# Shaping a nanobody interface on a HigA antitoxin

The starting design was a 112-residue nanobody that met its target, a HigA family antitoxin from Comamonadaceae, with both its CDR loops and its framework. All structures and binding effects described here came from computer prediction, with none measured in a laboratory.

Target sequence: MTALHTPPHPGEVLREYLPVDMSVTEVALRIGVSRQAFSKLLNGKAGVSAEMACRLASALQTRAEFWLSLQQAFDLWQVRQSGLPKVQRLAGLAKQ

Starting nanobody: EVQLVESGGGLVQAGGSLRLSCVASGIGANVDDMAWYRQPPGNERDWVATIGGRLTAYADSVKGRFTVSRDNAKNTLYLQMNSLEPEDTATYYCWDVVKNIWGQGTLVTVSS

Modelled complex:
């Protein structure tokens, strides 16, 4: 419906950020998560949680907000692409 | 209020190069976590490149040809585009990832 861009899953950006010669297992060990959890993120099977965002920020010297904002863009796009069900406006809302 | 303004677009022959700029201005402006997107005529915006922290990532279609960089002292984000192809014709936008602010776009037309 909307003419919005297709944002990458955060895992796609993350794969580009990792050292070329370091295995997924080694990276997962260094950032303190299971290989399975990290692999799911890299393959777009899991999103970036706040805890994961903080771990990535420390390891890669980024802001945690960077990863969470990428996840937010992907999640909103995903919902909008699937089509929102009809939602009724709540009566009595003041200003907002 | 932060504003982003792109520039550097224009007409170029296939095989040519252009450098785009995106200047961030206003209170609190920075170019710490930024991305480039492009919108080909009649299509949706597509991701091009992202820079966050000291690291960069690129869409497959532009790897090896495009380079994103920034100059924090000038609050400016750059996109160096080399080996341009007609398929690179699009309006290019910068995006502040964290603040969720878009620039107005700059048109790049690549002729064969």
């Amino acid at each position: 419906m909307t003419a919005l861009h297709t944002p990458p899953h955060p895992g796609e950006v993350l794969r580009e950020y990792l050292p070329v010669d370091m295995s997924v297992t080694e990276v997962a060990l260094r950032i303190g998560v299971s290989r399975q959890a990290f692999s799911k993120l890299l393959n777009g099977k899991a999103g970036v949680s706040a805890e994961m965002a903080c771990r990535l920020a420390s390891a890669l010297q980024t802001r945690a907000e960077f990863w969470l904002s990428l996840q937010q863009a992907f999640d909103l796009w995903q919902v909008r692409q699937s089509g929102l069900p009809k939602v009724q406006r709540l009566a009595g809302l003041a200003k907002q | 209020e932060v504003q982003l303004v792109e520039s550097g677009g224009g007409l170029v022959q296939a095989g040519g190069s252009l450098r785009l700029s995106c200047v961030a201005s206003g209170i609190g402006a920075n170019v710490d976590d930024m991305a480039w997107y492009r919108q080909p005529p009649g299509n949706e915006r597509d991701w091009v490149a992202t820079i966050g922290g000291r690291l960069t990532a690129y869409a497959d279609s532009v790897k090896g040809r495009f380079t994103v960089s920034r100059d924090n002292a000038k609050n400016t984000l750059y996109l160096q585009m080399n080996s341009l192809e007609p398929e690179d014709t699009a309006t290019y936008y910068c995006w502040d990832v964290v603040k969720n602010i878009w620039g107005q776009g700059t048109l790049v037309t690549v002729s064969s």

Numbering runs sequentially along each chain, without an antibody scheme. Changes always refer to the nanobody.

Framework residues E44, R45 and W102 lay along the target's N-terminal loop, while W47 rested on target P8, E12 and V13. CDR2 gathered around target Y17, and CDR3 covered the helical stretch from target E65 to A73. Nanobody D33 and K63 formed salt bridges with target R63 and E16, respectively.

## The loops around target R63 and Y17

D33W+R54H was predicted to be severely damaging. In CDR1, D33 had paired with target R63 and leaned on F66, while R54 in CDR2 had hydrogen-bonded to target Q61. No reliable binding pose emerged, and either the bulky indole or the shorter histidine could have been responsible.

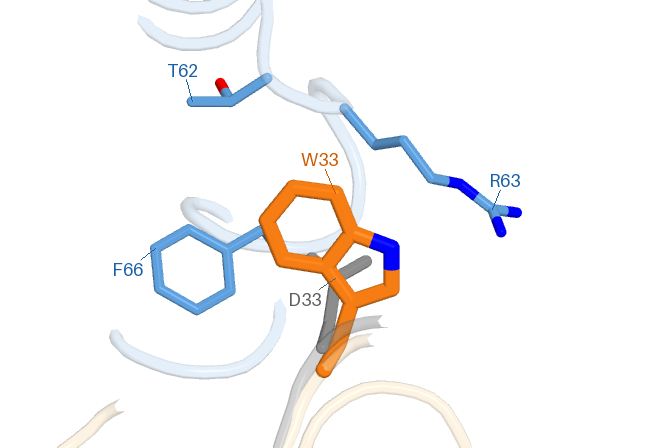
D33W beside target T62, R63 and F66, with the old side chain gray, the new one orange and target residues blue. These views use one predicted model apiece and draw its polar contacts as dashes; the discussion ignores those that don't recur across predictions.

Y58M was predicted to be tolerated, with no clear gain, so the starting design remained the current lead. Both side chains at this CDR2 position only grazed target E16, suggesting that the aromatic ring contributed little.

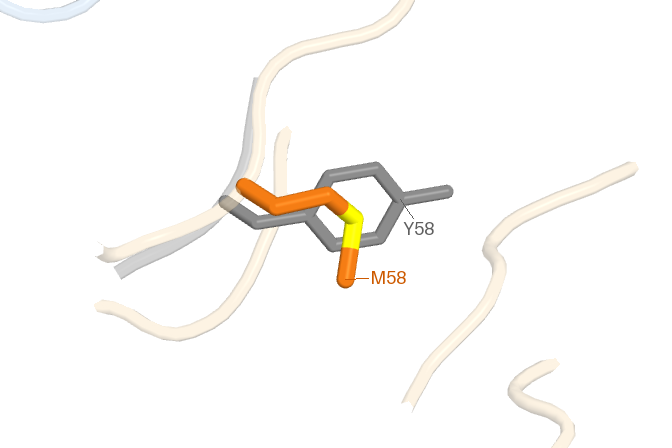
Y58M, with no target residue close enough to be drawn.

For D33N+G53S, the predicted effect was strongly negative. Asparagine removed the charge that had paired with target R63, and serine added a side chain where CDR2 skimmed target Q61 and T62. The variant could not be placed with confidence.

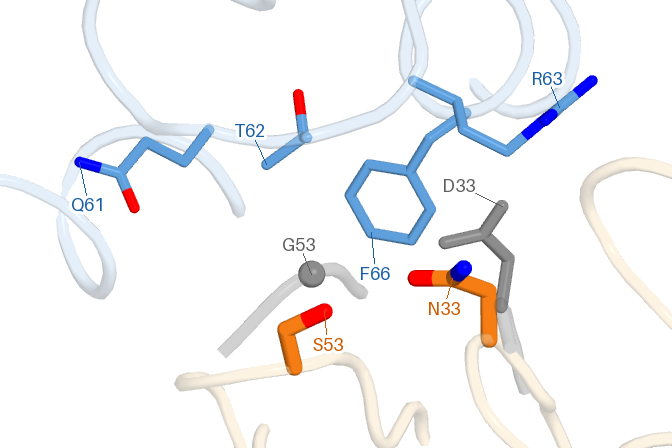
D33N+G53S near target Q61, T62, R63 and F66.

G52K+L55F was predicted to be highly damaging. Both original CDR2 residues had made backbone hydrogen bonds to target Y17, and L55 had also packed against Y17 and L60. The pose became uncertain, perhaps because a long, charged lysine could not fit in place of glycine.

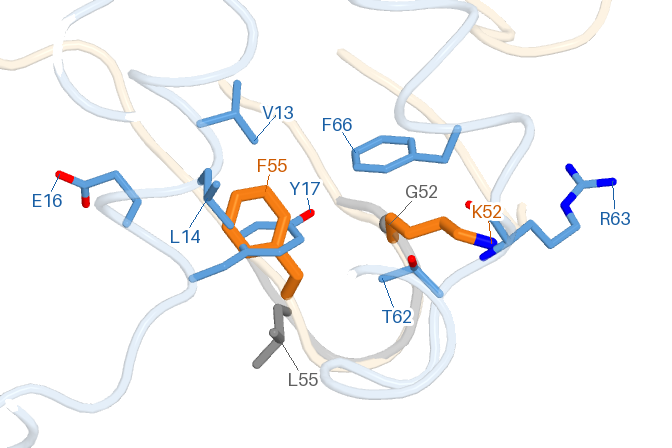
G52K+L55F laid onto the earlier pose, near target Y17, T62 and F66.

A large negative effect was predicted for D32S+G53L. D32 had only brushed target R63, and G53 had been just as peripheral, so lost contacts hardly explained the absence of a dependable pose. Glycine permits backbone angles that leucine disfavors, which may have mattered.

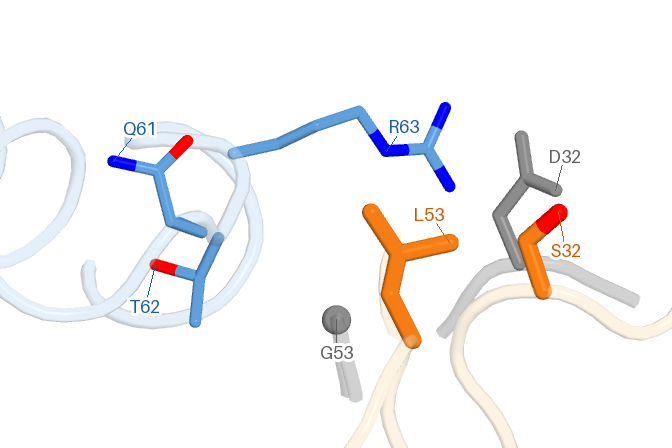
D32S+G53L beside target Q61, T62 and R63.

The predicted effect of G52D+G53N was negative. Replacing both glycines put polar side chains into the turn beside target Y17, Q61 and T62, possibly crowding or straining it. No trustworthy pose resulted.

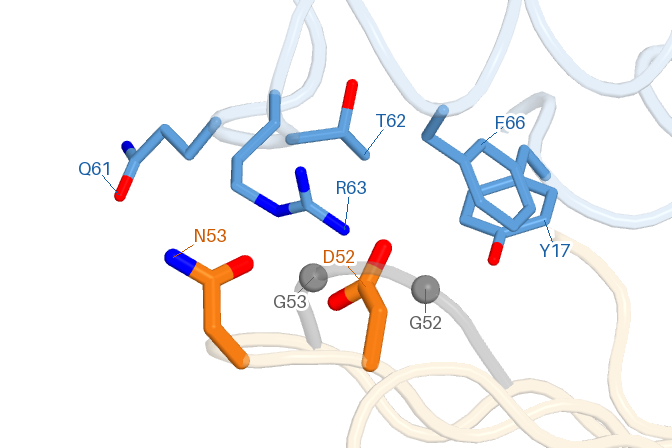
G52D+G53N near target Y17, Q61, T62 and F66.

## CDR3 and CDR2 on either side of target F66

D33E+V98Y was predicted to be very damaging. Glutamate preserved the charge facing target R63 but extended its reach, while tyrosine replaced a compact CDR3 valine resting on target E65. Without a well-defined pose, neither enlargement could be singled out.

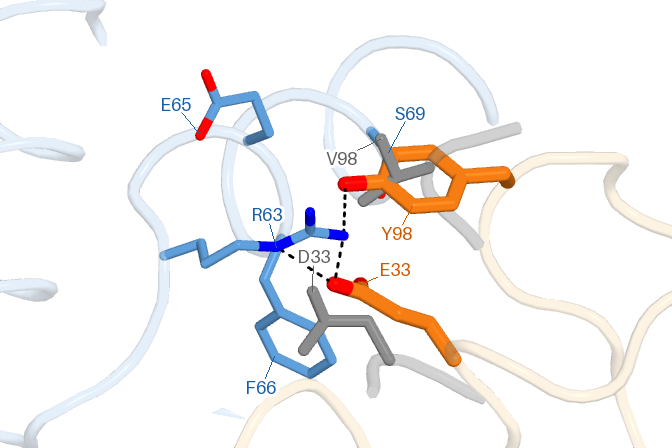
D33E+V98Y among target R63, E65, F66 and S69.

L55F+V98I was predicted to be advantageous and became the current lead. I98 kept valine's contact with target E65 and also reached R63 and F66, so its extra carbon plausibly filled space against the helix. F55 stayed on target Y17 but lost L60. The salt bridge from nanobody D33 also disappeared, suggesting that it was dispensable.

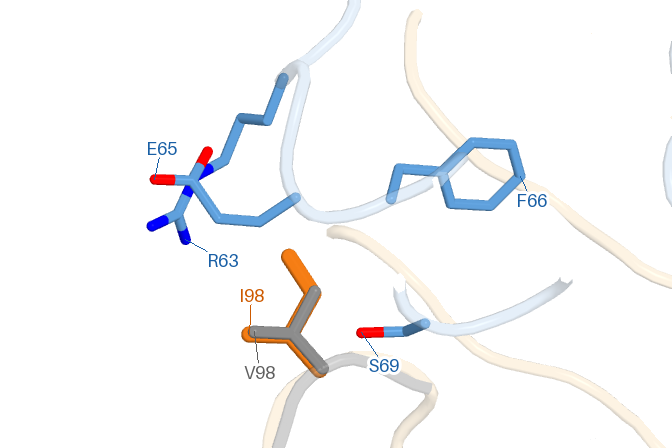
V98I against target R63, E65, F66 and S69.

N30S+F55L had a negative predicted effect. Position 30 in CDR1 made no lasting target contact with either side chain. Leucine recovered target L60 and the D33 salt bridge returned, but nanobody V97 lost a backbone hydrogen bond to target S69. These mixed shifts offered no clear explanation.

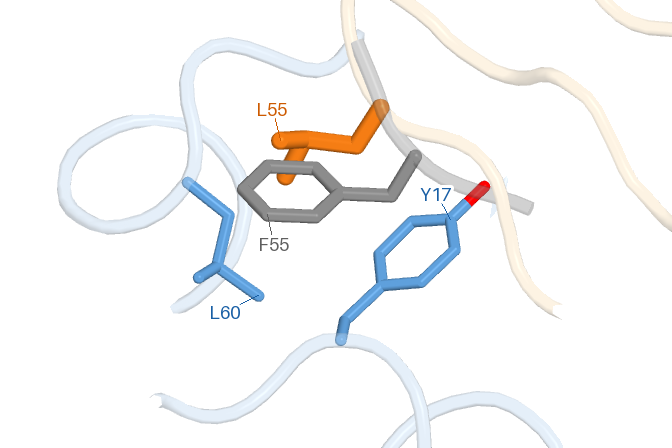
F55L beside target Y17 and L60.

G52I+V97L was predicted to be deeply damaging. V97 in CDR3 had nestled against target F66 and L70, and G52 had bonded to Y17. Both changes added bulk at close contacts, which may be why the complex no longer took a convincing shape.

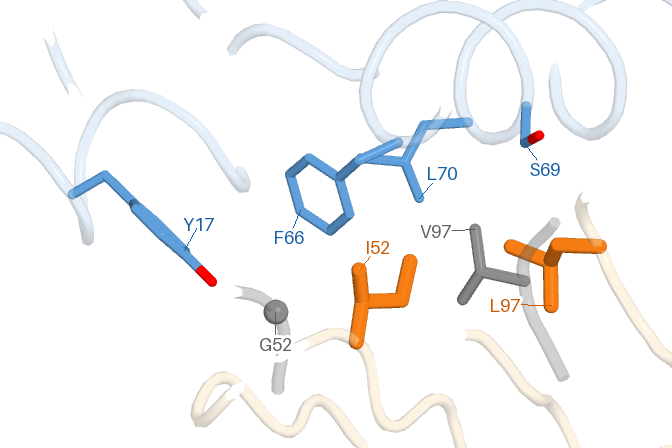
G52I+V97L near target Y17, F66, S69 and L70.

With I51M+G53N, the predicted effect was sharply negative, and the pose was unresolved. I51 in CDR2 had made only glancing contact with target Y17 and F66. Every variant replacing G53 had fared poorly, hinting that the turn needed glycine, though each carried a second change.

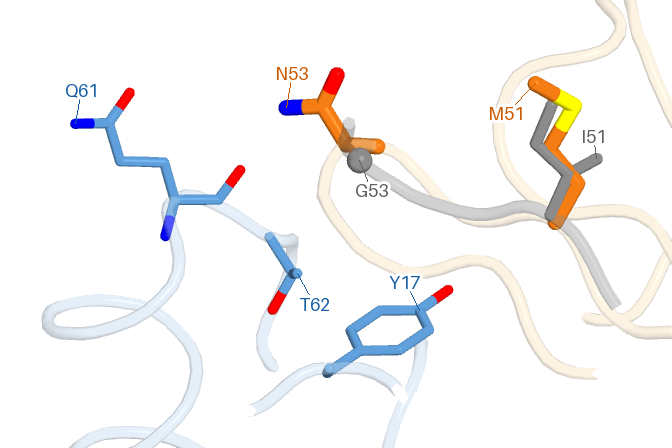
I51M+G53N laid onto the earlier pose, near target Y17, Q61 and T62.

V97T+I98R was predicted to be severely damaging and gave no credible pose. Threonine brought a hydroxyl to the hydrophobic patch of target F66 and L70, and arginine brought a positive charge near target R63. Either could have spoiled the packing of CDR3.

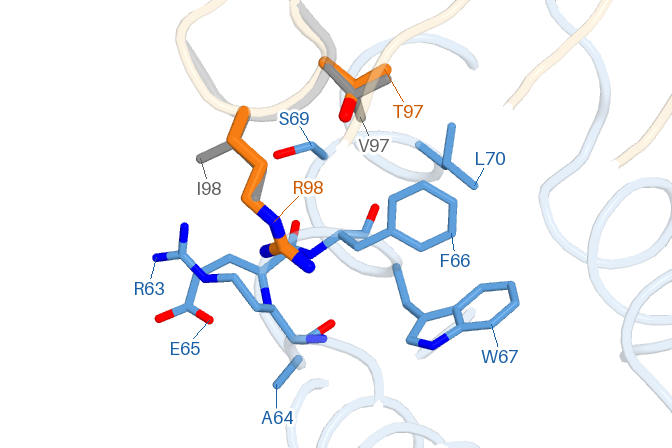
V97T+I98R laid onto the earlier pose, near target R63, E65, F66 and L70.

## Target Y17 and its surroundings

G52S alone was predicted to be damaging. Serine kept the backbone bond to target Y17, added another hydrogen bond to it and touched F66, and the D33 salt bridge reappeared. However, nanobody F55 lost its own backbone bond to Y17, so the new contacts may have come at a neighbor's expense.

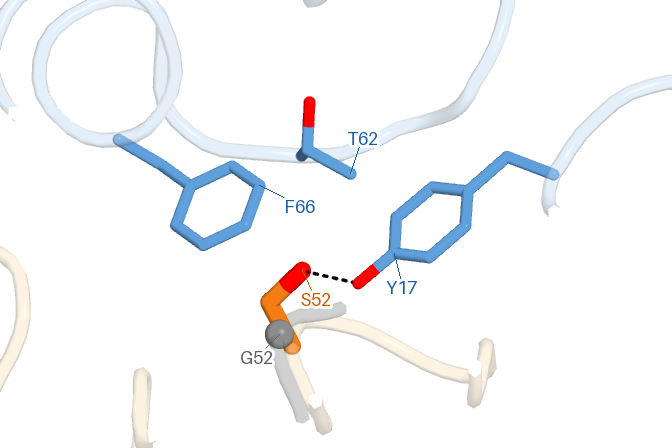
G52S beside target Y17, T62 and F66.

The predicted effect of F55L+W95L was positive, making this variant the current lead. L55 again spanned target Y17 and L60. In CDR3, L95 gave up tryptophan's contact with target A73, and V97 lost its bond to S69. Since F55L had fared poorly alongside N30S, the smaller residue at 95 may have helped, but the contacts did not show how.

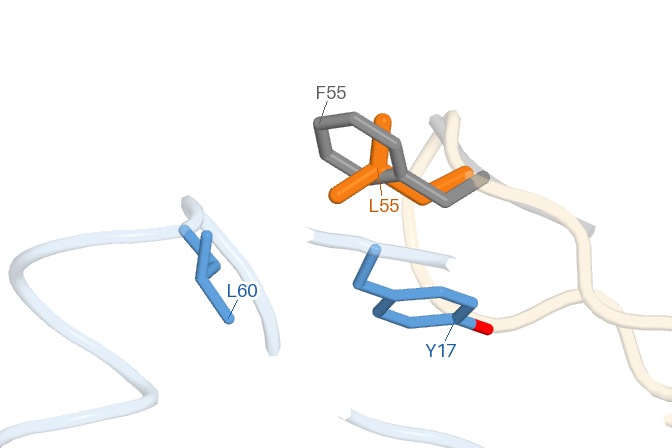
F55L next to target Y17 and L60.

G52V+L55P was predicted to be strongly damaging. V52 packed against target Y17, T62 and F66, and nanobody T50 gained a backbone bond to Y17. Yet P55 lost target L60, and framework E44 lost a hydrogen bond to target T6. A branched valine and a rigid proline may have shifted how the whole nanobody sat.

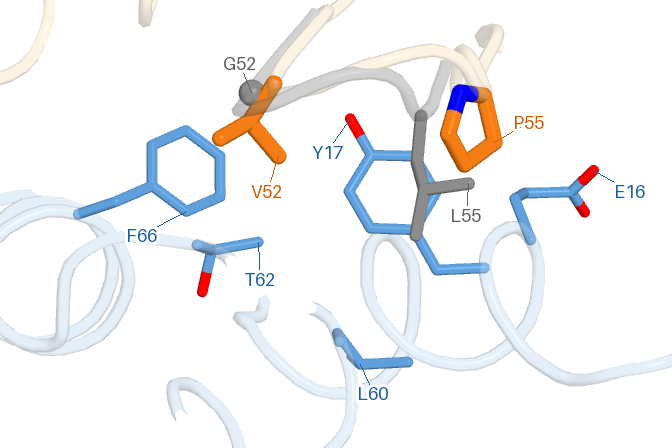
G52V+L55P among target E16, Y17, L60, T62 and F66.

G52S+Y58M was predicted to be advantageous and was carried forward. S52 kept the backbone bond to target Y17 and added packing on F66, while M58 remained marginal to E16. Neither change had helped alone on earlier leads. Serine may have fitted better with leucine at 55 than with phenylalanine, although positions 58 and 95 also differed.

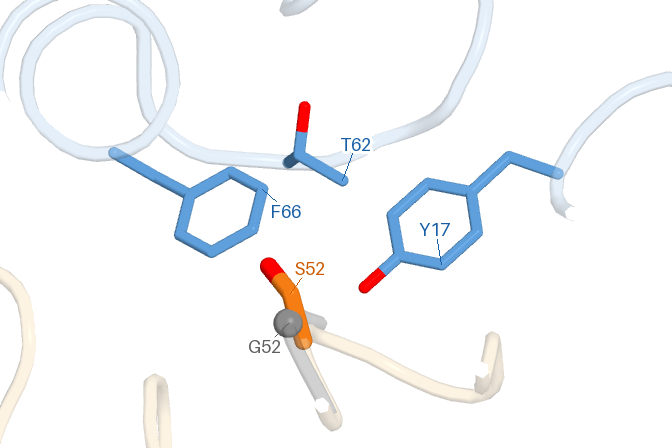
G52S near target Y17, T62 and F66.

T56L had a positive predicted effect and became the current lead. Like threonine, leucine scarcely met target E16 and Y17, so the benefit was probably an indirect settling of CDR2. Nanobody T50 gained packing on target V13 and a backbone bond to Y17, and M58 gained a backbone bond to E16. The D33 salt bridge, present in the preceding lead, was lost.

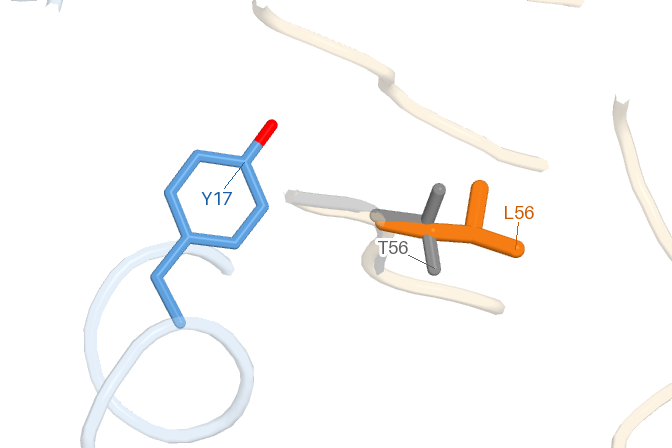
T56L beside target Y17.

S52Y+L55M was predicted to be highly damaging, leaving no reliable pose. Serine had fitted against target Y17 and F66, where a tyrosine ring probably lacked room. Methionine also replaced the branched leucine that had spanned target Y17 and L60.

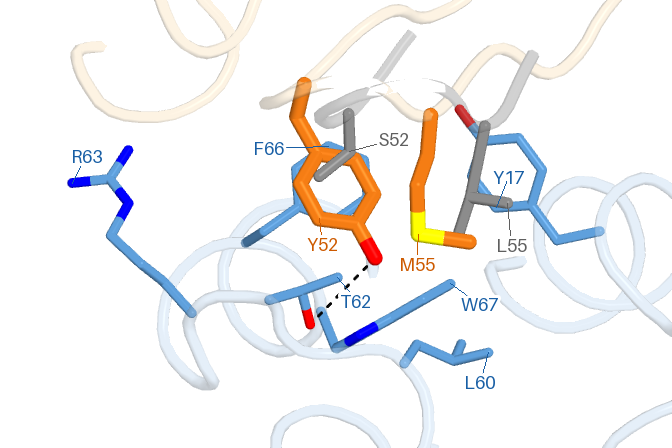
S52Y+L55M near target Y17, L60, T62 and F66.

## CDR3 and the target's N-terminal loop

For I98G+N100Y, the predicted effect was strongly negative. Glycine gave up the packing on target R63, E65 and F66. N100 had merely brushed target M1, whereas Y100 hydrogen-bonded to H5 and packed on H5 and A73. The D33 salt bridge returned, but nanobody Y37, R45 and M58 lost contacts with target P7, T6 and E16, respectively. The gains apparently could not offset these losses.

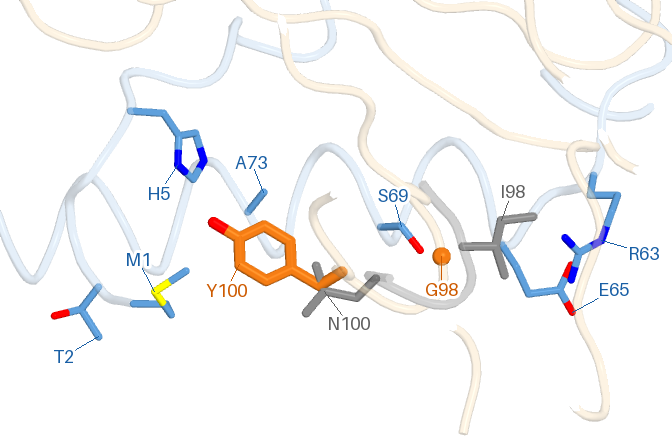
I98G+N100Y near target H5, R63, E65, S69 and A73.

## The whole interface

The best design carried G52S+T56L+Y58M+W95L+V98I. It was predicted to bind far better than the starting design, with a confidently modelled interface.

Final nanobody: EVQLVESGGGLVQAGGSLRLSCVASGIGANVDDMAWYRQPPGNERDWVATISGRLLAMADSVKGRFTVSRDNAKNTLYLQMNSLEPEDTATYYCLDVIKNIWGQGTLVTVSS

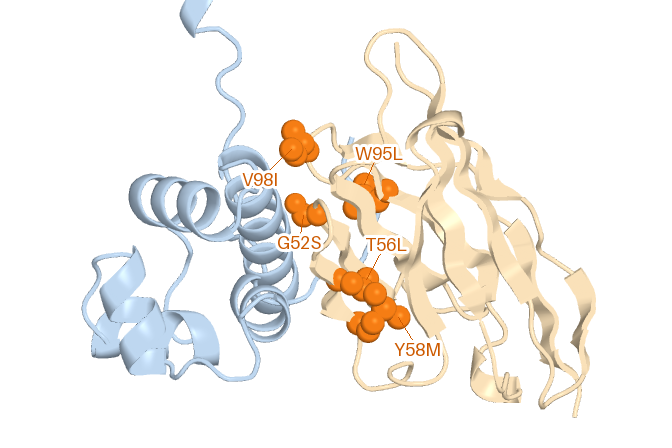
The final complex, with the target pale blue, the nanobody pale orange and side chains that differ from the start as orange spheres.

The predictions favored keeping the framework contacts: nanobody Y37, E44, R45 and W102 along the target's N-terminal loop, W47 on target P8, E12 and V13, and K63 paired with target E16.

Around target Y17, they favored backbone hydrogen bonds from nanobody positions 50, 52 and 55. That went with glycine or, in the right context, serine at 52, glycine at 53, and leucine or phenylalanine at 55. Leucine at 56 appeared to help indirectly. Against target F66 and its helix, they favored medium-sized hydrophobic residues, namely valine at 97 and isoleucine at 98, while tryptophan at 95 was expendable. Aspartate at 33 was worth retaining against F66, although its salt bridge was not required.

The predictions argued against anything larger than serine at 52, replacing G53, and polar, charged or bulky residues at 97 and 98, or glycine at 98, with the caveat that these were all tested in pairs. New local contacts were a poor guide when hydrogen bonds and packing elsewhere were lost.